User: The target is a FeoA domain protein from Clostridium.

Target sequence: MFANLSMNKLRKSKNMSESKNRLPVHKFGVNLTEIEVGKSAKVRELQGNTILIKMLKSMGIIPDTIIIKKSAILAEGPIVIEKGPMQFAVGYEMARNIIVDPI

Starting nanobody, numbered sequentially along the chain: QVQLQESGGGLVQAGGSLRLSCATSTHIGSLAIAAWFRQAPGKEREFVAVLLVSNSFTDYANSVKNRFTISRDNAKNTVYLQMNSLKPEDTAVYYCAANNPYGDPVYSSTWDNWGQGTQVTVSS

Predicted complex (target, then binder):
Amino acid sequence: MFANLSMNKLRKSKNMSESKNRLPVHKFGVNLTEIEVGKSAKVRELQGNTILIKMLKSMGIIPDTIIIKKSAILAEGPIVIEKGPMQFAVGYEMARNIIVDPI
Amino acid sequence: QVQLQESGGGLVQAGGSLRLSCATSTHIGSLAIAAWFRQAPGKEREFVAVLLVSNSFTDYANSVKNRFTISRDNAKNTVYLQMNSLKPEDTAVYYCAANNPYGDPVYSSTWDNWGQGTQVTVSS
């Protein structure tokens, strides 16, 4: 049941760590799908399988890089990002694996 | 739409080599990404190798690393898979795929453009 799993995670998050005493032990910023179009962000971490990570790095998407979210197609379509003078399209699922710090 | 046609499959003994070709209907430089997959009887299509055209990045499934090499020839609009040290476990229909920069290359469901496949059979 979805409710049972969600309640356990919410209870742990609400009651114990996030609001009072701890940095988020269960969070690493937000992912690229979660920032607004037009915003800049710094790449914190790449998640996903090894091949995906190596491919993203080969495109210059690595930790500490500044990127701008230029456009996003609704219904979980591709997301265009800008890094320096270059623009790249990444799929929505790939974008969920790019953890960023909004600027 | 990019049209893809594989060739170069056949029967080879274990330890042997084959070179597969994937002819494309367009300039190879206009592709974003190319890949090889394979499918053994009764199994799902599985990732073999990927080539990102813009920077020549390549990577491979662990089962074929150091034995297979993906490459391209821009003048011939062809992507290749050089397969060395072949094993009976490499027996499959090999498919090439092109142009899927938006998805995770490892998953066959992220690719819309496929060739018809070429059979590779590795005997003991």
């Amino acid at each position: 049941m979805f409710a049972n799993l969600s309640m356990n995670k919410l209870r742990k998050s609400k009651n114990m760590s996030e609001s009072k005493n701890r940095l988020p032990v269960h969070k690493f910023g937000v992912n690229l799908t979660e920032i607004e179009v037009g915003k800049s962000a710094k790449v914190r971490e790449l998640q996903g399988n090894t091949i995906l990570i190596k491919m993203l790095k080969s495109m210059g998407i690595i930790p500490d890089t500044i990127i701008i979210k230029k456009s996003a197609i609704l219904a979980e379509g591709p997301i265009v990002i800008e890094k320096g003078p270059m623009q790249f399209a990444v799929g929505y699922e790939m974008a969920r694996n790019i953890i960023v710090d909004p600027i | 739409q990019v049209q893809l046609q594989e060739s170069g499959g056949g029967l080879v003994q274990a330890g042997g080599s084959l070179r597969l070709s994937c002819a494309t209907s367009t300039h190879i430089g206009s592709l974003a990404i190319a890949a090889w997959f394979r499918q053994a009887p009764g199994k799902e299509r599985e990732f073999v190798a990927v080539l990102l055209v813009s920077n020549s990045f390549t990577d491979y499934a662990n089962s074929v690393k150091n034995r297979f090499t993906i490459s391209r020839d821009n003048a011939k609009n062809t992507v290749y898979l050089q397969m060395n040290s072949l094993k009976p476990e490499d027996t499959a229909v090999y498919y090439c795929a092109a142009n899927n920069p938006y998805g995770d290359p490892v998953y066959s469901s992220t690719w819309d453009n496929w060739g018809q496949g070429t059979q590779v059979t590795v005997s003991s």

Expert: Every structure and effect on binding here is computed, a judgment from modelling the interface rather than a measurement.

User: The binder's L52, in CDR2, packs against the target's M59. What's L52F likely to do to binding?

Expert: Likely diminish it greatly. The variant has no reliable pose. Leucine suits a greasy methionine neighbor, and the fit may depend on its shape, which a larger, flat ring cannot copy.

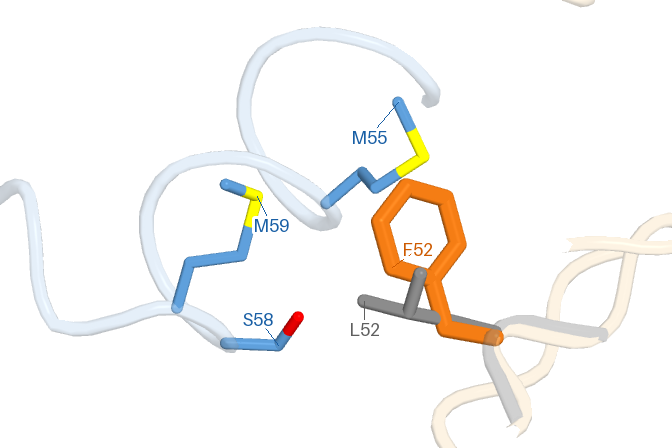
L52F overlaid on the earlier pose near target M55, S58 and M59, with the old side chain gray, the new one orange and target residues blue. Here and below, any dashes link polar atoms that lie close in one sampled model; a bond that most other predictions lack is treated as absent in the text.

User: In CDR3, the binder's P105 rests on the target's M55. What happens to binding with P105W?

Expert: Predicted binding drops sharply, and the nanobody's placement becomes uncertain. Proline restrains the loop while offering a compact nonpolar surface to the target's helix. Tryptophan probably gives up both advantages.

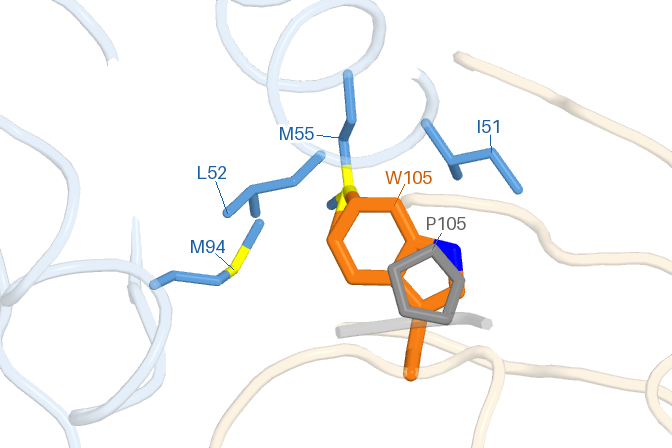
P105W beside target I51, L52, M55 and M94.

User: The binder's T110, also in CDR3, has no steady contact with the target. Does T110N leave binding intact?

Expert: Yes, and it is predicted to improve it, so this variant becomes the current lead. N110 makes no steady contact either, but the pose shifts. Binder L31 now packs on target A89, and binder P101 on target M94. Binder Y102 gains a hydrogen bond to target E76, while losing its packing on target A89 and its backbone hydrogen bond with target G91. The effect seems indirect, perhaps through the way CDR3 folds.

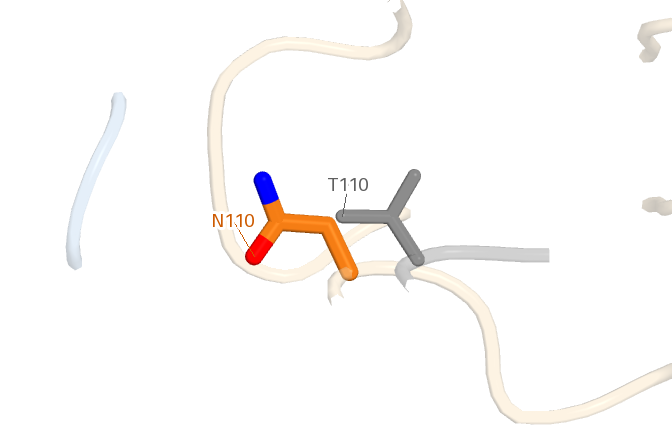
T110N, with no target residue near enough to draw.

User: Binder V50 in CDR2 only grazes target I51, and binder Y107 in CDR3 grazes target N49. Is a variant with V50P and Y107F worse at binding than the current lead?

Expert: Yes, it is predicted to be far worse, with no dependable pose. Such light contacts hardly explain that. Proline could distort the strand leading into CDR2, or the tyrosine hydroxyl could help support CDR3, but the two changes cannot be separated.

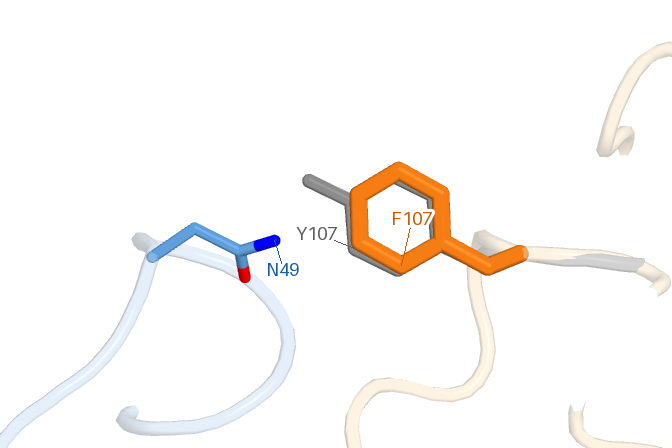
Y107F overlaid on the earlier pose near target N49.

User: Binder D104 in CDR3 hydrogen-bonds to target N49 and packs on target L52. Does D104L, together with V50I at that light contact with target I51, sacrifice binding strength?

Expert: Yes, much of the predicted strength goes, and no clear binding mode emerges. Leucine's side chain cannot accept a hydrogen bond from asparagine, and isoleucine adds bulk at the base of CDR2. Either could be responsible.

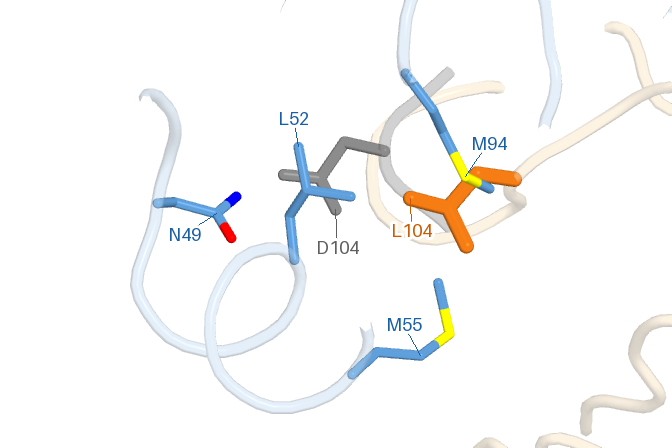
D104L overlaid on the earlier pose near target N49, L52, M55 and M94.

User: Does D104F alone, at that same contact with target N49 and L52, undermine what the current lead does well?

Expert: Yes, the prediction is much poorer and the pose is unreliable. Here the loss belongs to position 104. Although the target's L52 is hydrophobic, the site appears to prefer a short polar side chain that can pair with its N49.

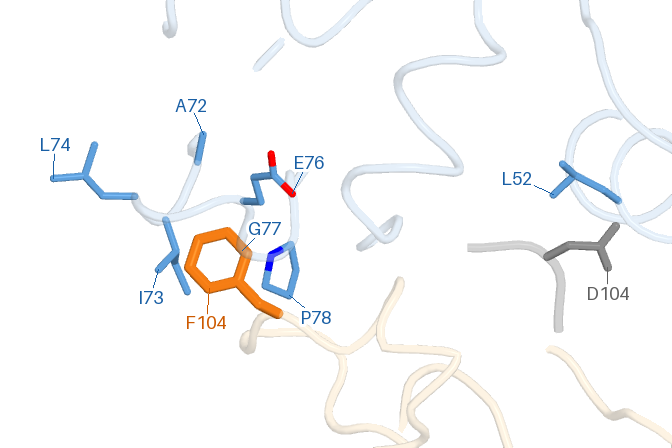
D104F overlaid on the earlier pose, with target residues including L52, I73, L74 and P78.

User: The binder's F57, in CDR2, lies against the target's K54, M55 and S58. What's F57R likely to do to binding?

Expert: Likely diminish it severely, with no trustworthy pose left. Phenylalanine offers a flat nonpolar face to methionine and the hydrocarbon stem of lysine. Arginine replaces that with a flexible, positive side chain that the target's K54 may repel.

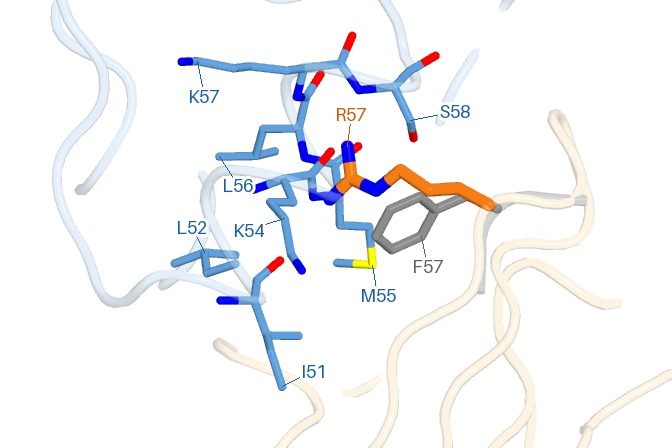
F57R overlaid on the earlier pose, with target residues including K54, M55 and S58.

User: And what happens to binding with F57Y, which keeps a ring at that patch?

Expert: Predicted binding decreases, though less than with arginine. Y57 still packs on target K54, M55 and S58, but the pose shifts. Binder L31 loses target A89, and binder K65 moves away from the like-charged target K54. That separation should help, so the contacts explain the result only partly. The site may simply prefer a ring without a polar tip.

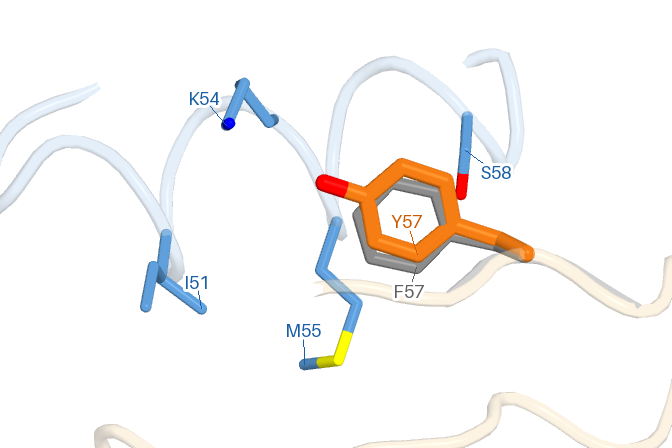
F57Y near target I51, K54, M55 and S58, with the old binder overlaid on the new pose.

User: Binder L52 packs on target M59, and binder P105 on target M55. Does combining L52S and P105Y leave binding intact?

Expert: No, it is expected to impair binding badly, and the complex has no settled arrangement. Serine removes most of a hydrophobic contact, while tyrosine puts a large ring in place of a compact one. Neither is isolated, but the result fits the idea that both methionines need closely matched partners.

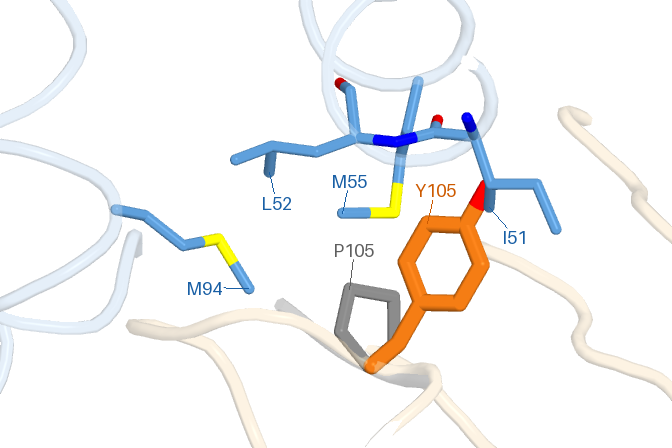
P105Y overlaid on the earlier pose near target I51, L52, M55 and M94.

User: Binder F57 covers target K54, M55 and S58, while binder G103 in CDR3 just brushes target E93 and M94. Is the F57L and G103L variant worse at binding than the current lead?

Expert: Yes, far worse in the prediction, with no credible pose. Leucine at 57 stays hydrophobic but loses the broad aromatic face, and leucine at 103 may crowd the loop. The blame could lie with either or both.

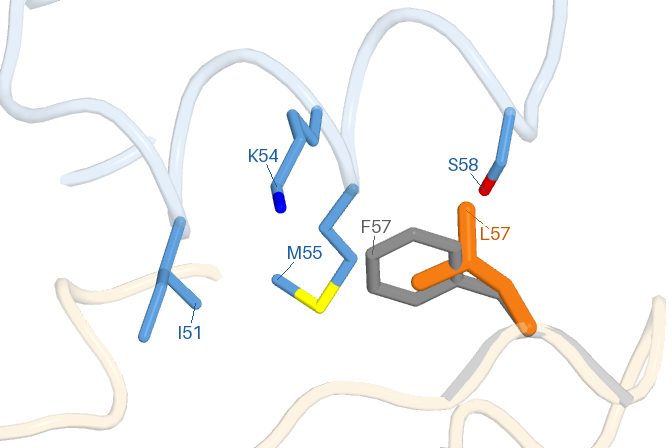
F57L overlaid on the earlier pose near target I51, K54, M55 and S58.

User: The binder's N55, in CDR2, hydrogen-bonds to both the backbone and side chain of the target's S58. Does N55F sacrifice binding strength?

Expert: Yes, computed strength falls steeply, and the nanobody cannot be placed with confidence. A phenyl ring cannot replace the amide's hydrogen bonding, which probably anchors CDR2 to this part of the target's helix.

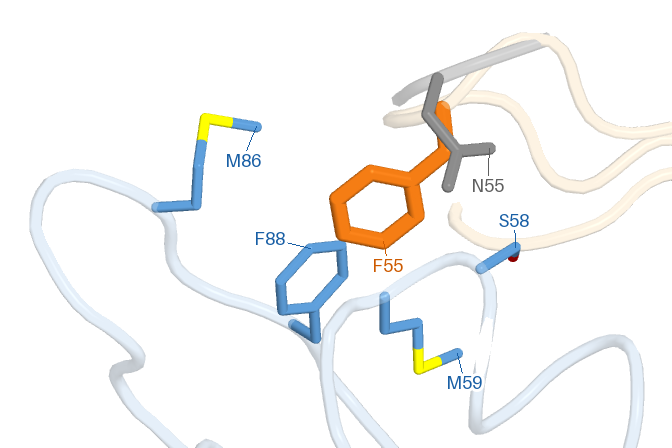
N55F overlaid on the earlier pose near target S58, M59, M86 and F88.

User: Take N55F at that contact with target S58, and add D104E where the binder meets target N49 and L52. Does the pair undermine what the current lead does well?

Expert: Yes, predicted binding is far weaker and the pose is again uncertain. Glutamate keeps the charge but reaches farther, which could misalign the hydrogen bond. However, N55F does this much damage alone, so the variant says little about D104E.

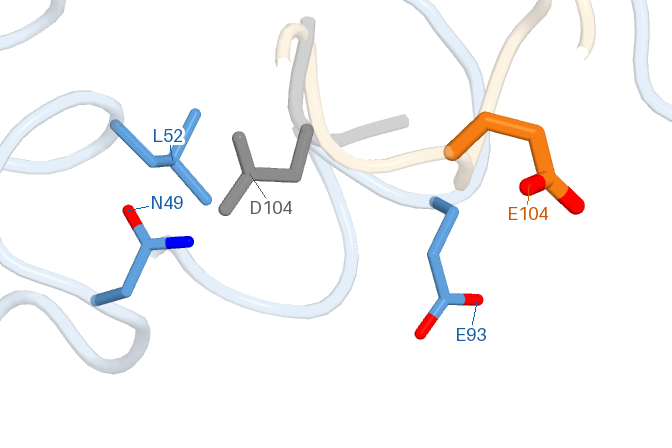
D104E overlaid on the earlier pose near target N49, L52 and E93.

User: In the current lead, binder P101 in CDR3 packs on target M94. What's P101Y likely to do to binding?

Expert: Likely enhance it greatly, and this becomes the current lead, with T110N retained. The pose shifts, and Y101 packs on target P78, A89 and G91. Binder Y102 leaves target E76 and gains packing on target M59 and F88. Binder L52 picks up target M55, while binder L31 loses target A89.

The small residues along the target's strands plausibly make a good shelf for an aromatic ring. Removing proline may also free the loop to seat the neighboring tyrosine among hydrophobic side chains.

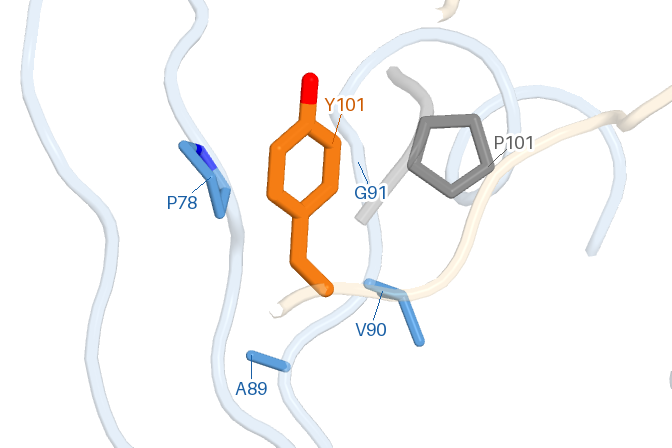
P101Y near target P78, A89, V90 and G91, with the old binder overlaid on the new pose.

User: Binder Y102 now packs on target M59, F88, V90 and M94, and forms backbone hydrogen bonds with target A89 and G91. Binder G103 lightly touches target M55 and M94. What happens to binding with Y102R and G103F?

Expert: Predicted binding decreases drastically, leaving no convincing pose. Arginine would bring a charge into a hydrophobic pocket, possibly disturbing the backbone pairing too. Phenylalanine at 103 might not fit, so the loss cannot be assigned to one change.

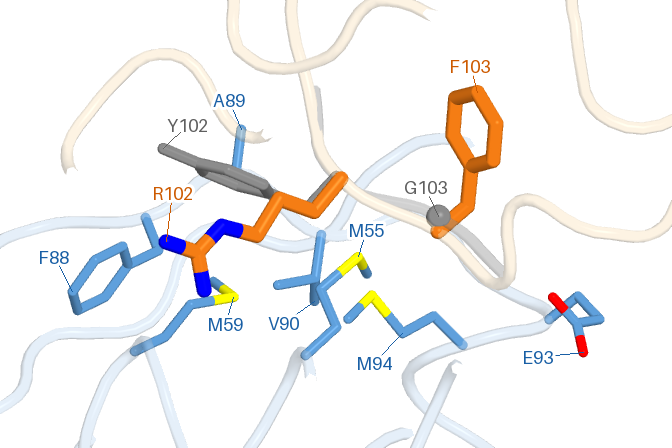
Y102R and G103F overlaid on the earlier pose, with target residues including M55, M59, F88, V90 and M94.

User: The binder's S30, in CDR1, makes no lasting contact with the target. Does S30R leave binding intact?

Expert: Yes, predicted binding is essentially untouched, and the current lead stays as it is. R30 makes no lasting contact either. It probably faces solvent, where a long charged side chain is easily accommodated.

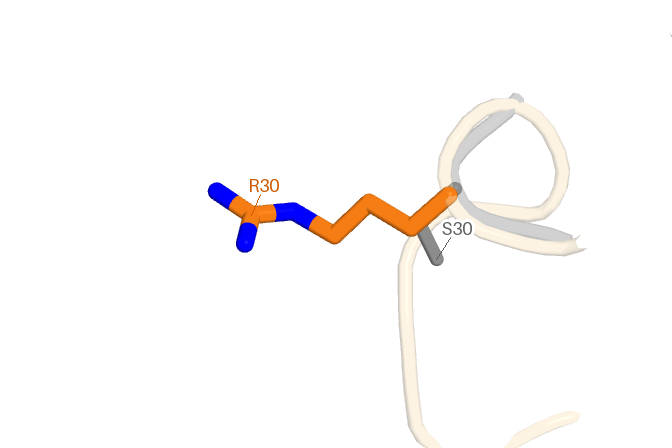
S30R, with no target residue close enough to show.

User: Binder P105 sits on target M55, and its neighbor V106 packs on target N49 and I51. Is the P105G and V106E variant worse at binding than the current lead?

Expert: Yes, it is modelled as much worse, without a well-defined pose. Glycine removes proline's packing surface and restraint, while glutamate puts a charge beside isoleucine. Both could loosen CDR3 from the helix, though their shares are unknown.

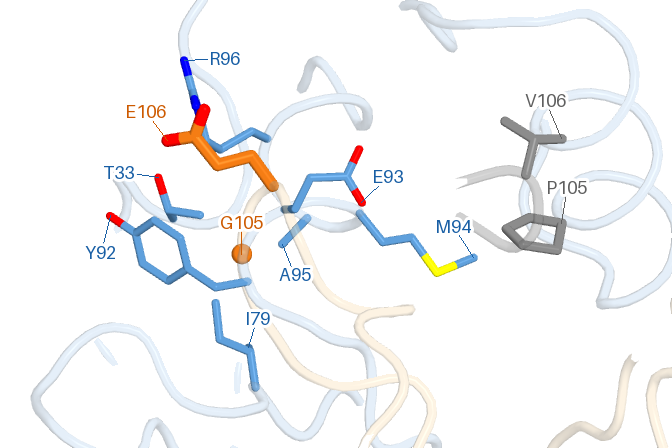
P105G and V106E overlaid on the earlier pose, with target residues including Y92, E93, M94 and R96.

User: Binder S30 has no steady contact, and binder G103 only skims target M55 and M94. Do S30R and G103V together sacrifice binding strength?

Expert: No, predicted strength improves, and both changes enter the current lead. R30 still has no steady contact, and V103 only skims the same methionines. Since S30R alone makes little difference, G103V is the likelier source, though it never appears alone. The contacts don't explain the gain. Valine may steady the loop, and it is smaller than the leucine and phenylalanine in the poorer pairs.

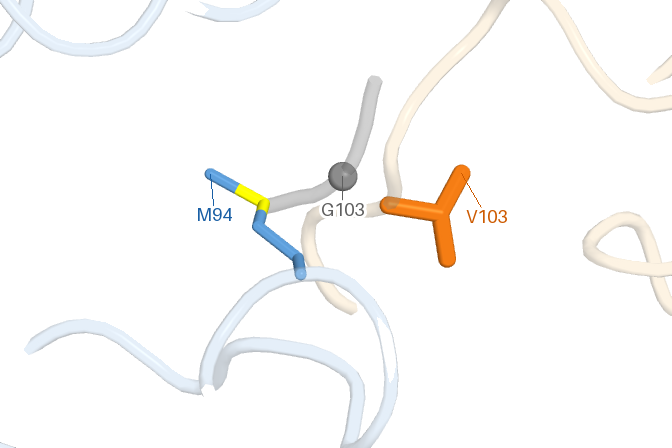
G103V beside target M94.

User: Which design comes out best overall?

Expert: The one carrying S30R, P101Y, G103V and T110N. It is predicted to bind far better than the starting nanobody, with a confidently modelled interface.

Its sequence: QVQLQESGGGLVQAGGSLRLSCATSTHIGRLAIAAWFRQAPGKEREFVAVLLVSNSFTDYANSVKNRFTISRDNAKNTVYLQMNSLKPEDTAVYYCAANNYYVDPVYSSNWDNWGQGTQVTVSS

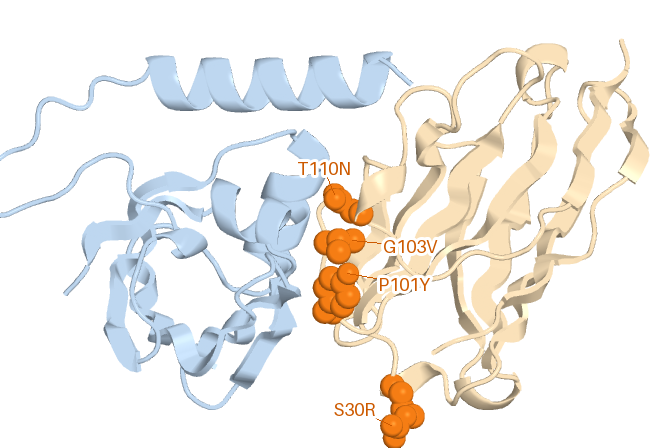
The whole final complex, with the target pale blue, the binder pale orange and side chains that differ from the start as orange spheres.

User: So what does this target want from a binder?

Expert: The predictions favor close nonpolar packing on the target's helix from I51 to M59. Binder I33, L52, F57 and P105 gather around target M55, while binder F47 and V106 cover target I51. Leucine at 52, phenylalanine at 57 and proline at 105 fare better than every variant replacing them, although some of those carry a second change.

They also favor short polar partners around that patch: binder N55 for target S58, and binder D104 for target N49. Binder D59 forms a salt bridge with target K54, though no variant probes its importance.

On the target's strands, the predictions favor two tyrosines. Binder Y101, the largest gain, lies across target P78, A89 and G91. Binder Y102 sits among target M59, F88, V90 and M94 while pairing backbone to backbone with the target. Asparagine at binder 110, and probably valine at 103, seem to help indirectly.

The predictions argue against large rings at binder 52, 55, 104 and 105, and against a positive charge or added hydroxyl at 57. More tentatively, since the evidence comes from paired changes, they discourage charges at 102 and 106, proline at 50 and side chains bulkier than valine at 103.